# A helical minibinder against a clostridial Panacea domain

The binder covered a surface of a Panacea domain-containing protein from Clostridia, where a helix with small glycine and alanine residues lay beside loops bearing aromatic and polar side chains. Two helices of the 87-residue minibinder rested against it.

Target sequence: MYKVLDVARYIINYSNKHKQMITNLKLQKILYFVQADFLVNRGEPCFKESIEAWDFGPVVPDVYHEYKKYGSRALPYIKEYIDFRENIWDSKVRSYDENTISIKDREMINEMIDSCSKYSAGALVEITHNQSPWIESYKSGWNNVIENDKIREFFKR

Starting binder sequence: MSAKERYGKRFEKALEDIKKLDEEFEELYELYMSGAIPKSEFYDENKPLFRMFKLVAKIDYDIDSMSDEELEEALDEVEELLKKAQE

Co-folded model of the target and the binder:
């Protein structure tokens, strides 16, 4: 399992390299579909962090908050980032390294990014609104966790 | 001949054309998130933009079970809405 922010940076940088527009909203949907793909095809999650059912589909809160400063703007290629640790004194600026994601896992993630790039962010939102993982977890005014088992059950169909 | 073979190119064209509206959708989303407009102004299933999103989401989910008549009607509506959105 990866840290979700490592997966998010990989997705952002792949999208930028391939001239596929990526925003915070679209990033959340891609992360959801990547997690689903891993749950079905690897039998384990891609990242450990929870996915929550928000008004506009599945969201990974740590990633949403990391990139909300960009509003609706395209997310730029990430050359460097701050790697926060439990011990803040071990935190440091790191150069982006795509090798944080294994070559085998990159191939799976790349295919999902390319598949999602065909759809607008709004279409991806509506697709997730029609799927049982979001429908069964969502409650207006709450940020309920979408359990990985619900995701796996829907996508293995 | 499968529904994907009969309608797939037409569906993918619609997805590409809707994608050209991404900036408009994302701007409305940000206006809602900032509190400048109510949810009903941004997320209204009767607005053309969200109607198009609902139609393509249904086709994506149901293409193998939809009749040719249903697919024709859905794609005709998406295409009409796209034409109006470009005016």
């Amino acid at each position: 399992m990866y840290k979700v922010l490592d997966v998010a940076r990989y997705i952002i940088n792949y999208s930028n390299k391939h001239k596929q527009m990526i925003t915070n909203l679209k990033l959340q949907k891609i992360l959801y579909f990547v997690q689903a793909d891993f749950l079905v095809n690897r039998g384990e999650p891609c990242f450990k962090e929870s996915i929550e059912a928000w008004d506009f589909g599945p969201v990974v809160p740590d990633v949403y908050h990391e990139y909300k400063k960009y509003g609706s703007r395209a997310l730029p290629y990430i050359k460097e980032y701050i790697d926060f640790r439990e011990n803040i004194w071990d935190s440091k600026v790191r150069s982006y390294d795509e090798n944080t994601i294994s070559i085998k896992d990159r191939e799976m993630i790349n295919e999902m990014i390319d598949s999602c790039s065909k759809y607008s962010a709004g279409a991806l939102v509506e697709i997730t609104h029609n799927q049982s993982p979001w429908i069964e977890s969502y409650k207006s005014g709450w940020n309920n966790v979408i359990e990985n088992d619900k995701i796996r059950e829907f996508f293995k169909r | 001949m499968s529904a994907k073979e009969r309608y797939g190119k037409r569906f993918e064209k619609a997805l590409e054309d809707i994608k050209k509206l991404d900036e408009e959708f994302e701007e409305l989303y940000e206006l809602y998130m900032s509190g400048a407009i109510p949810k009903s102004e941004f997320y209204d299933e009767n607005k053309p933009l969200f109607r198009m999103f609902k139609l393509v989401a249904k086709i994506d989910y149901d293409i193998d079970s939809m009749s040719d008549e249903e697919l024709e009607e859905a794609l005709d509506e998406v295409e009409e809405l796209l034409k109006k959105a470009q005016e």

All structures and binding effects here, however plausible, were computed rather than measured. Each candidate carried mutations in the binder and was compared with the template, the best design up to that point.

## Around the target's Gly122

With F53L, predicted binding got better. On the binder's second helix, Phe53 had touched the target's Gly122, Ala123 and Glu126. Leu53 kept to the glycine and alanine, while binder Phe25 gained contact with target Val125. A smaller hydrophobic group may have let the helices settle closer together. This candidate became the template.

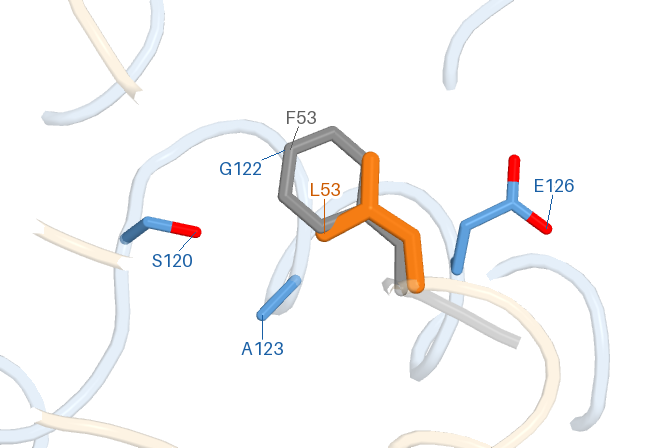
F53L beside target Gly122, Ala123 and Glu126, with the old side chain gray, the new one orange and target residues blue. Throughout, dashed lines are the polar contacts of just the one model drawn; a bond that most other predictions lack is treated as absent in the text.

Computationally, the binder carrying F25Y/S34N bound more favorably than the template. On the first helix, Tyr25 kept the ring against target Leu25 and Gly122 but no longer reached Val125. Position 34 had no lasting target contact as either residue. The contacts did not explain the gain, and both mutations were carried forward.

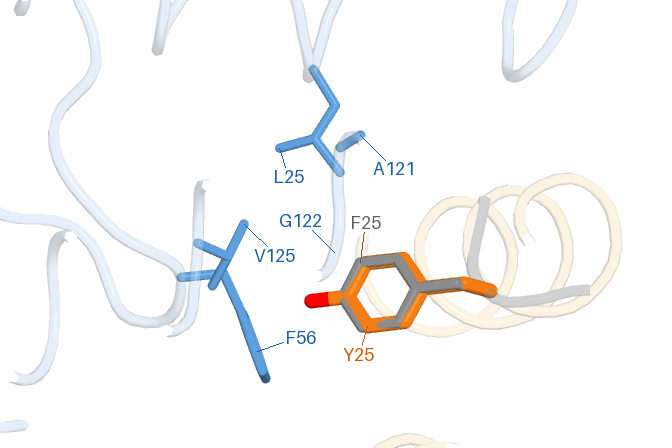
F25Y near target Leu25, Gly122 and Val125.

## The aromatic patches and their neighbors

L15D/Y29H/Y32M/M33I was predicted to bind far less strongly than the template, and could not be placed reliably on the target. Binder Leu15 had rested against target Tyr119. Binder Tyr29, Tyr32 and Met33 had covered the patch formed by target Leu25, Trp54, Phe56 and Tyr64, with Tyr32 also hydrogen-bonding to target Asp55. A new charge and reshaped side chains probably spoiled this largely hydrophobic fit.

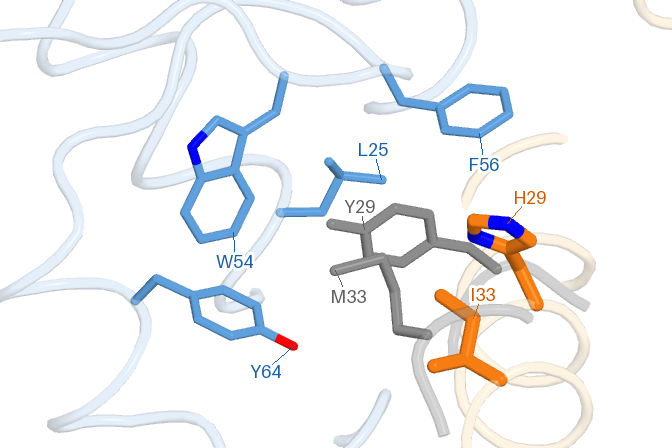
Y29H/M33I laid onto the earlier pose, near target Leu25, Trp54, Phe56 and Tyr64.

Introducing D60H impaired modelled binding. Like the aspartate, His60 hydrogen-bonded to target Tyr119 and touched Ile127. Elsewhere, binder Lys39 left target Phe56 and binder Tyr43 left target Glu126, suggesting that the bulkier ring shifted the second helix. Asp60 stayed.

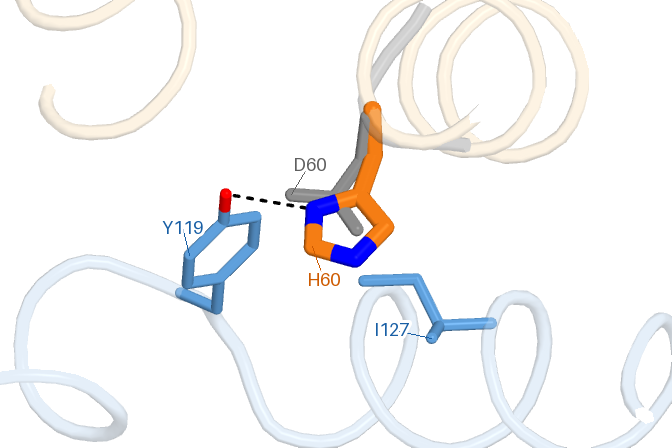
D60H beside target Tyr119 and Ile127.

## The middle of the first helix and its surroundings

The binder with L15Q/D22N/E26Y/L53F was expected to bind far less avidly than the template, and its position on the target was uncertain. Binder Asp22 had hydrogen-bonded to the backbone of target Ala121, and binder Glu26 to target Thr23. The candidate altered both, put a polar group at position 15 and restored the ring at 53, so no single cause could be identified.

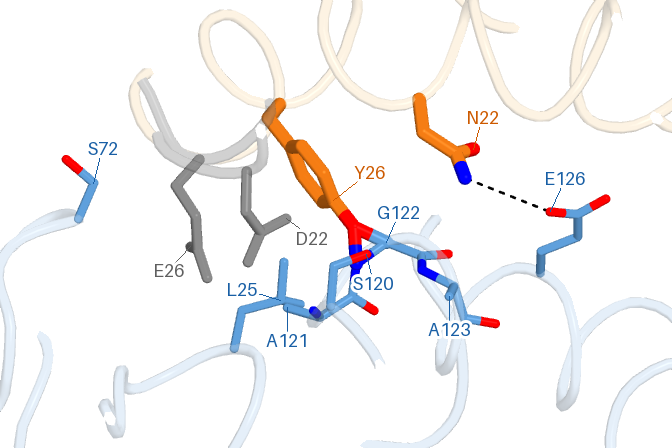
E26Y/D22N near target Leu25, Ser72, Ser120 and Ala121.

For D22E/E26D/E27K/M33K, predicted binding got much worse, with no dependable arrangement of the complex. The acids at binder positions 22 and 26 kept their charge but changed reach, which matters for hydrogen bonds. Binder Glu27 had only grazed target Ser72, whereas lysine at 33 brought charge where methionine had met target Trp54 and Tyr64.

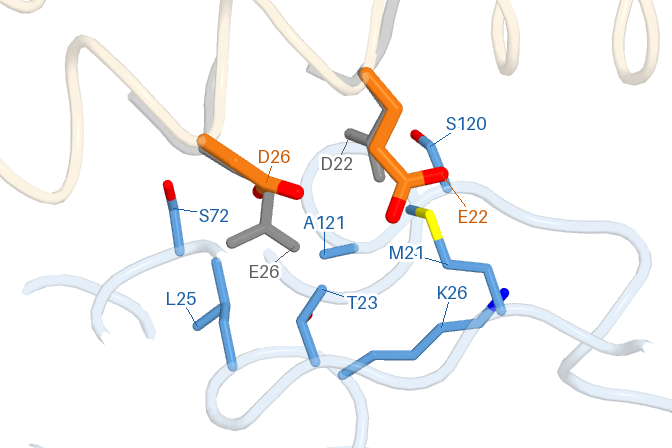
E26D/D22E near target Thr23, Leu25, Ser120 and Ala121.

## From Phe56 to Asn130 on the target

In the models, E12D/M33Y/F42N/Y61F bound far less favorably than the template and found no convincing placement. Binder Glu12 had formed a salt bridge with target Lys118, while binder Phe42 and Tyr61 had met target Phe56 and Phe154, respectively. Shortening the acid, enlarging Met33 or losing the ring at 42 could each have contributed.

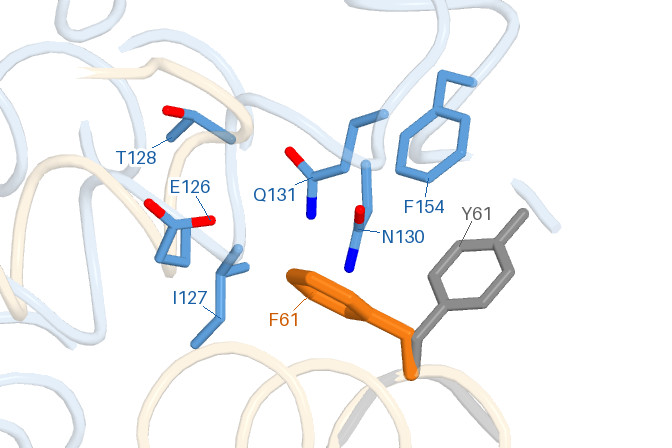
Y61F laid onto the earlier pose, near target Asn130 and Phe154.

F42G/L53I/A57R/K58L was also predicted to bind far less strongly, leaving its contacts unresolved. Glycine removed the binder's ring beside target Phe56, and isoleucine moved the branch at 53 nearer the backbone. Binder Ala57 had sat against target Glu126 and Ile127, perhaps leaving little room for arginine. Binder Lys58 had merely brushed target Asn130.

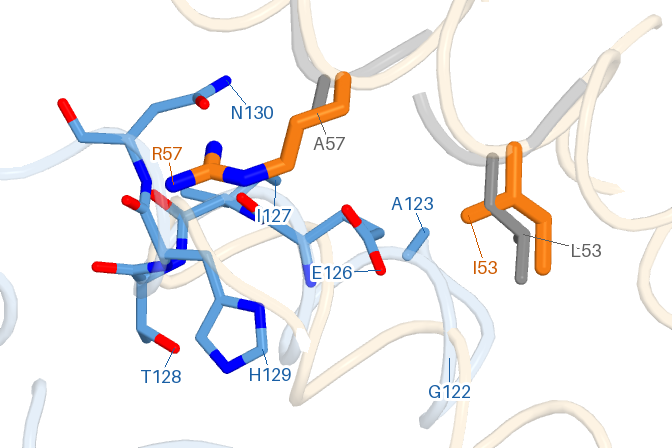
A57R/L53I laid onto the earlier pose, near target Gly122, Ala123, Glu126 and Ile127.

Introducing M33E/Y43F/A57R/K58M severely impaired computed binding, and no reliable complex emerged. Phenylalanine lacked the hydroxyl through which binder Tyr43 had bonded to target Glu126. The candidate also placed charge at 33, crowded 57 and removed the peripheral charge at 58. These effects could not be separated.

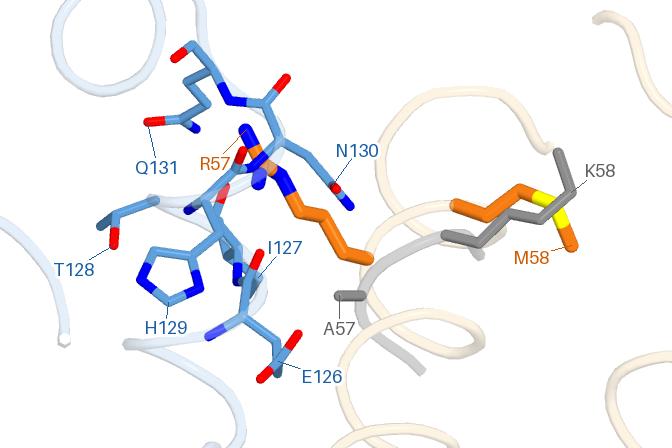
A57R/K58M laid onto the earlier pose, near target Glu126, Ile127 and Asn130.

## Between the target's Leu25 and Ser72

The binder with E26D/Y32F was expected to bind less avidly than the template. Binder Glu26 had bonded to target Thr23 and lain against target Leu25, but the shorter aspartate met Ser72 instead. Binder Phe32 still touched target Phe56, without the hydroxyl's bond to Asp55. Binder Asp22 also lost its hold on target Ser120 and Ala121. A new hydrogen bond from binder Glu30 to target Ser72 apparently did not compensate.

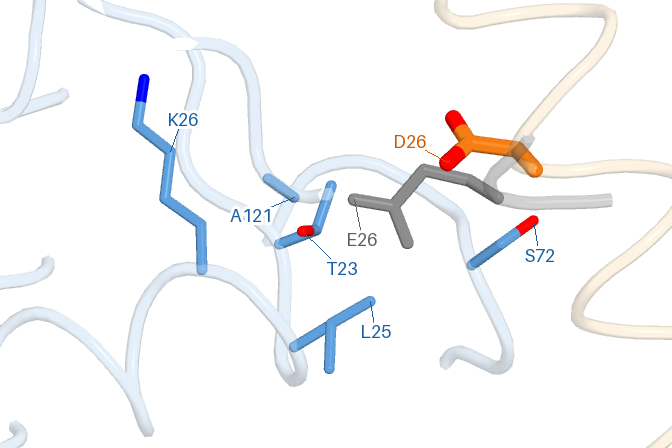
E26D near target Thr23, Leu25 and Ser72.

With E26N/Y29F, predicted binding got worse. Binder Asn26 likewise left target Thr23 and Leu25 for Ser72, while binder Phe29 preserved the ring's contacts with target Leu25 and Phe56. Binder Met33 slipped from target Trp54 toward Phe56. The resemblance to the previous candidate suggested that short polar residues suited position 26 poorly, though neither was tested alone.

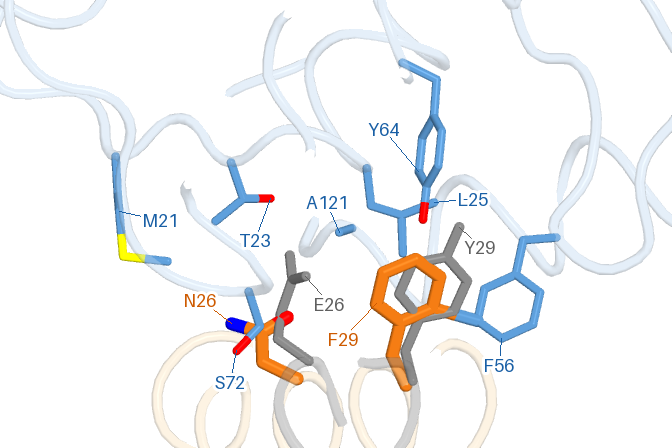
E26N/Y29F near target Thr23, Leu25, Phe56 and Ser72.

## Opposite the target's Ala123

Computationally, the binder carrying L53F bound far less favorably than the template. Phe53 again touched target Glu126 as well as Gly122 and Ala123. This isolated reversal supported the earlier preference for leucine, probably a matter of shape: touching more residues did not mean fitting better.

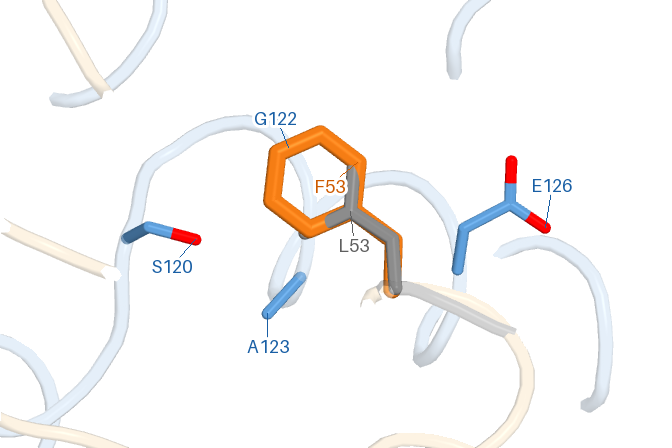
L53F beside target Gly122, Ala123 and Glu126.

L53M/A57E was predicted to bind much less strongly than the template, and its placement was unreliable. Methionine replaced the branched leucine over target Gly122 and Ala123. Glutamate at binder position 57 brought bulk and negative charge beside target Glu126, a plausible source of repulsion.

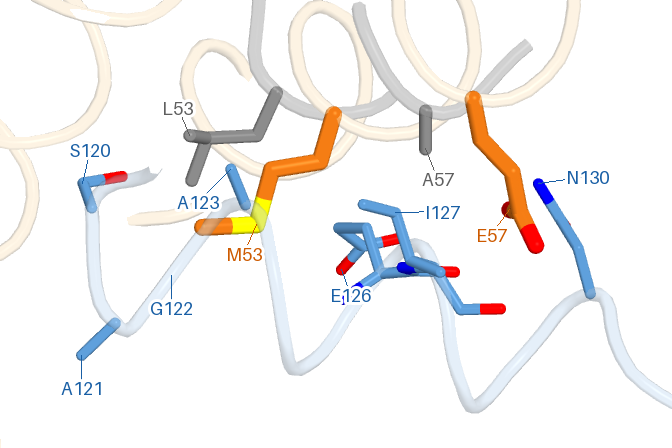
L53M/A57E laid onto the earlier pose, near target Gly122, Ala123, Glu126 and Ile127.

## The target's Leu25, Asn130 and Tyr119

Introducing E26L/F50I/Y61Q/E87Q improved modelled binding. Binder Leu26 gave up the bond to target Thr23 but, unlike aspartate and asparagine, stayed against target Leu25. That nonpolar contact may have mattered more than the hydrogen bond. Binder Gln61 met target Asn130 instead of Phe154, while positions 50 and 87 had no persistent target contact. Binder Leu53 and Lys54 settled against target Glu126, although binder Tyr25 left target Leu25, and binder Lys39 and Tyr43 left target Phe56. Credit could not be divided, and all four mutations entered the template.

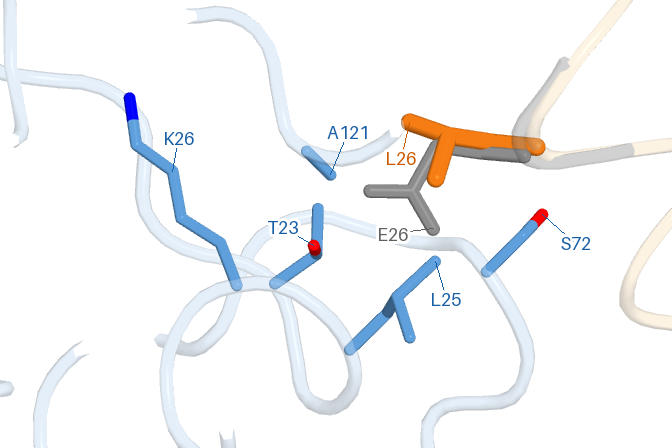
E26L near target Thr23, Leu25 and Ser72.

The binder with D60H, made on this new template, was expected to bind far less avidly. Binder Asp60 had still bonded to target Tyr119 and touched Ile127, but with histidine the complex could no longer be modelled with confidence. Both backgrounds thus favored the compact acid.

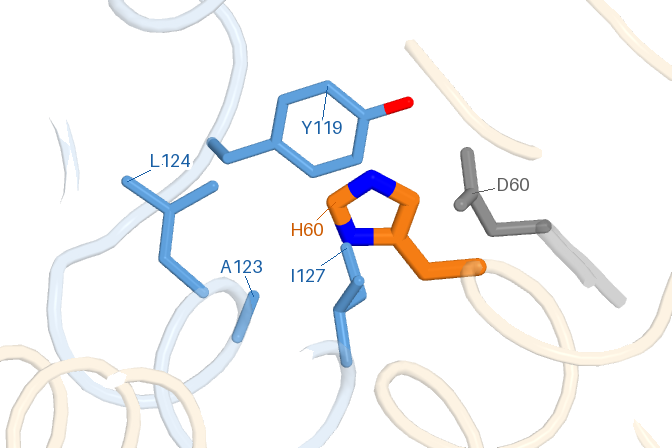
D60H laid onto the earlier pose, beside target Tyr119 and Ile127.

## Along the target's Ser120 and Ser72

For L15I/K20E/Y25F/L53G, predicted binding got much worse. Binder Ile15 and Phe25 kept their predecessors' contacts with target Tyr119 and Gly122, and position 20 remained without a regular partner. Binder Gly53 scarcely reached target Ala123 and Glu126, and binder Asp60 no longer lay against target Tyr119 and Ile127. Binder Gln61 gained a hydrogen bond to target Asn130, but the gap left by leucine probably outweighed it.

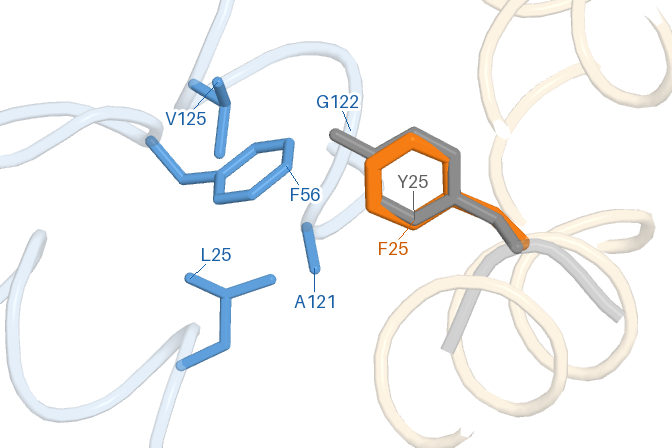
Y25F near target Leu25, Gly122 and Val125.

In the models, E27R bound comparably to the template. Both side chains only skimmed target Ser72, and binder Lys54 lost some contact with target Glu126. This edge position seemed indifferent to charge reversal, and the template kept Glu27.

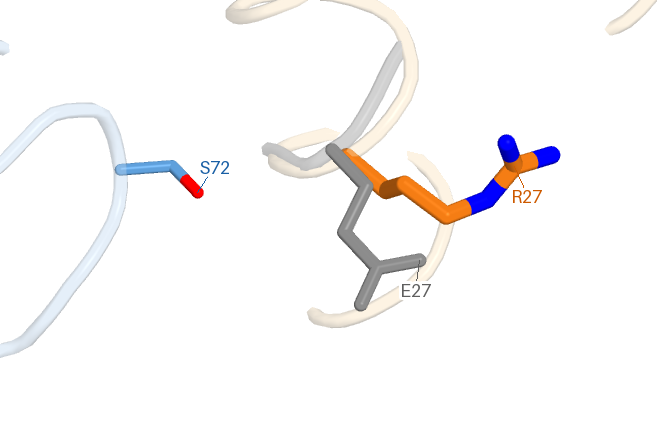
E27R beside target Ser72.

I18A was predicted to bind far less strongly than the template. Both isoleucine and alanine made only glancing contact with target Ser120, so direct contacts did not explain the loss. Binder Met33 left target Trp54, hinting that Ile18 helped hold the binder's helices in position. Isoleucine was retained.

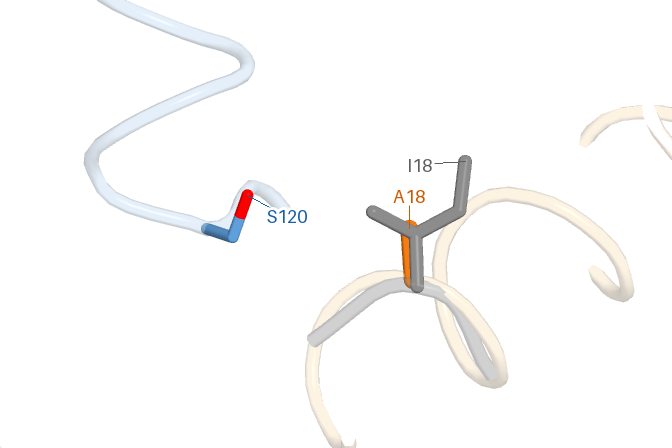
I18A beside target Ser120.

## The whole interface

The best design carried F25Y/E26L/S34N/F50I/L53L-independent changes as follows: F25Y/E26L/S34N/F50I/F53L/Y61Q/E87Q. It was predicted to bind far better than the starting binder, with a confidently modelled interface.

Final binder sequence: MSAKERYGKRFEKALEDIKKLDEEYLELYELYMNGAIPKSEFYDENKPLIRMLKLVAKIDQDIDSMSDEELEEALDEVEELLKKAQQ

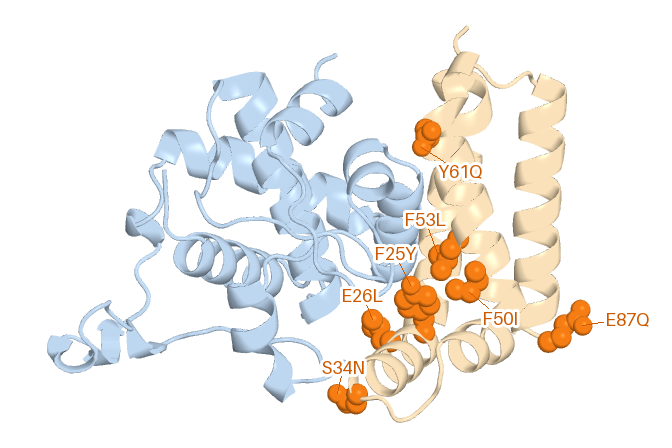
The whole final complex, with the target pale blue, the binder pale orange and side chains that differ from the start as orange spheres.

The clearest predicted preferences were for leucine at binder position 53, over target Gly122 and Ala123, aspartate rather than histidine at 60, beside target Tyr119, and isoleucine rather than alanine at 18.

On evidence from combined mutations, the predictions also favored small alanine at 57 and hydrophobic cover from binder Leu26, Tyr29, Tyr32, Met33 and Phe42 across target Leu25, Trp54, Phe56 and Tyr64. Binder Leu15 and Tyr25 covered target Tyr119 and Gly122. Around these, binder Glu12, Lys39 and Lys54 formed salt bridges with target Lys118, Asp55 and Glu126, respectively, while binder Lys19, Glu30 and Tyr32 hydrogen-bonded to target Ser117, Ser72 and Asp55.

The predictions favored avoiding phenylalanine at 53 and, less certainly, glycine there, long charged residues at 57, charge at 33 and short polar residues at 26.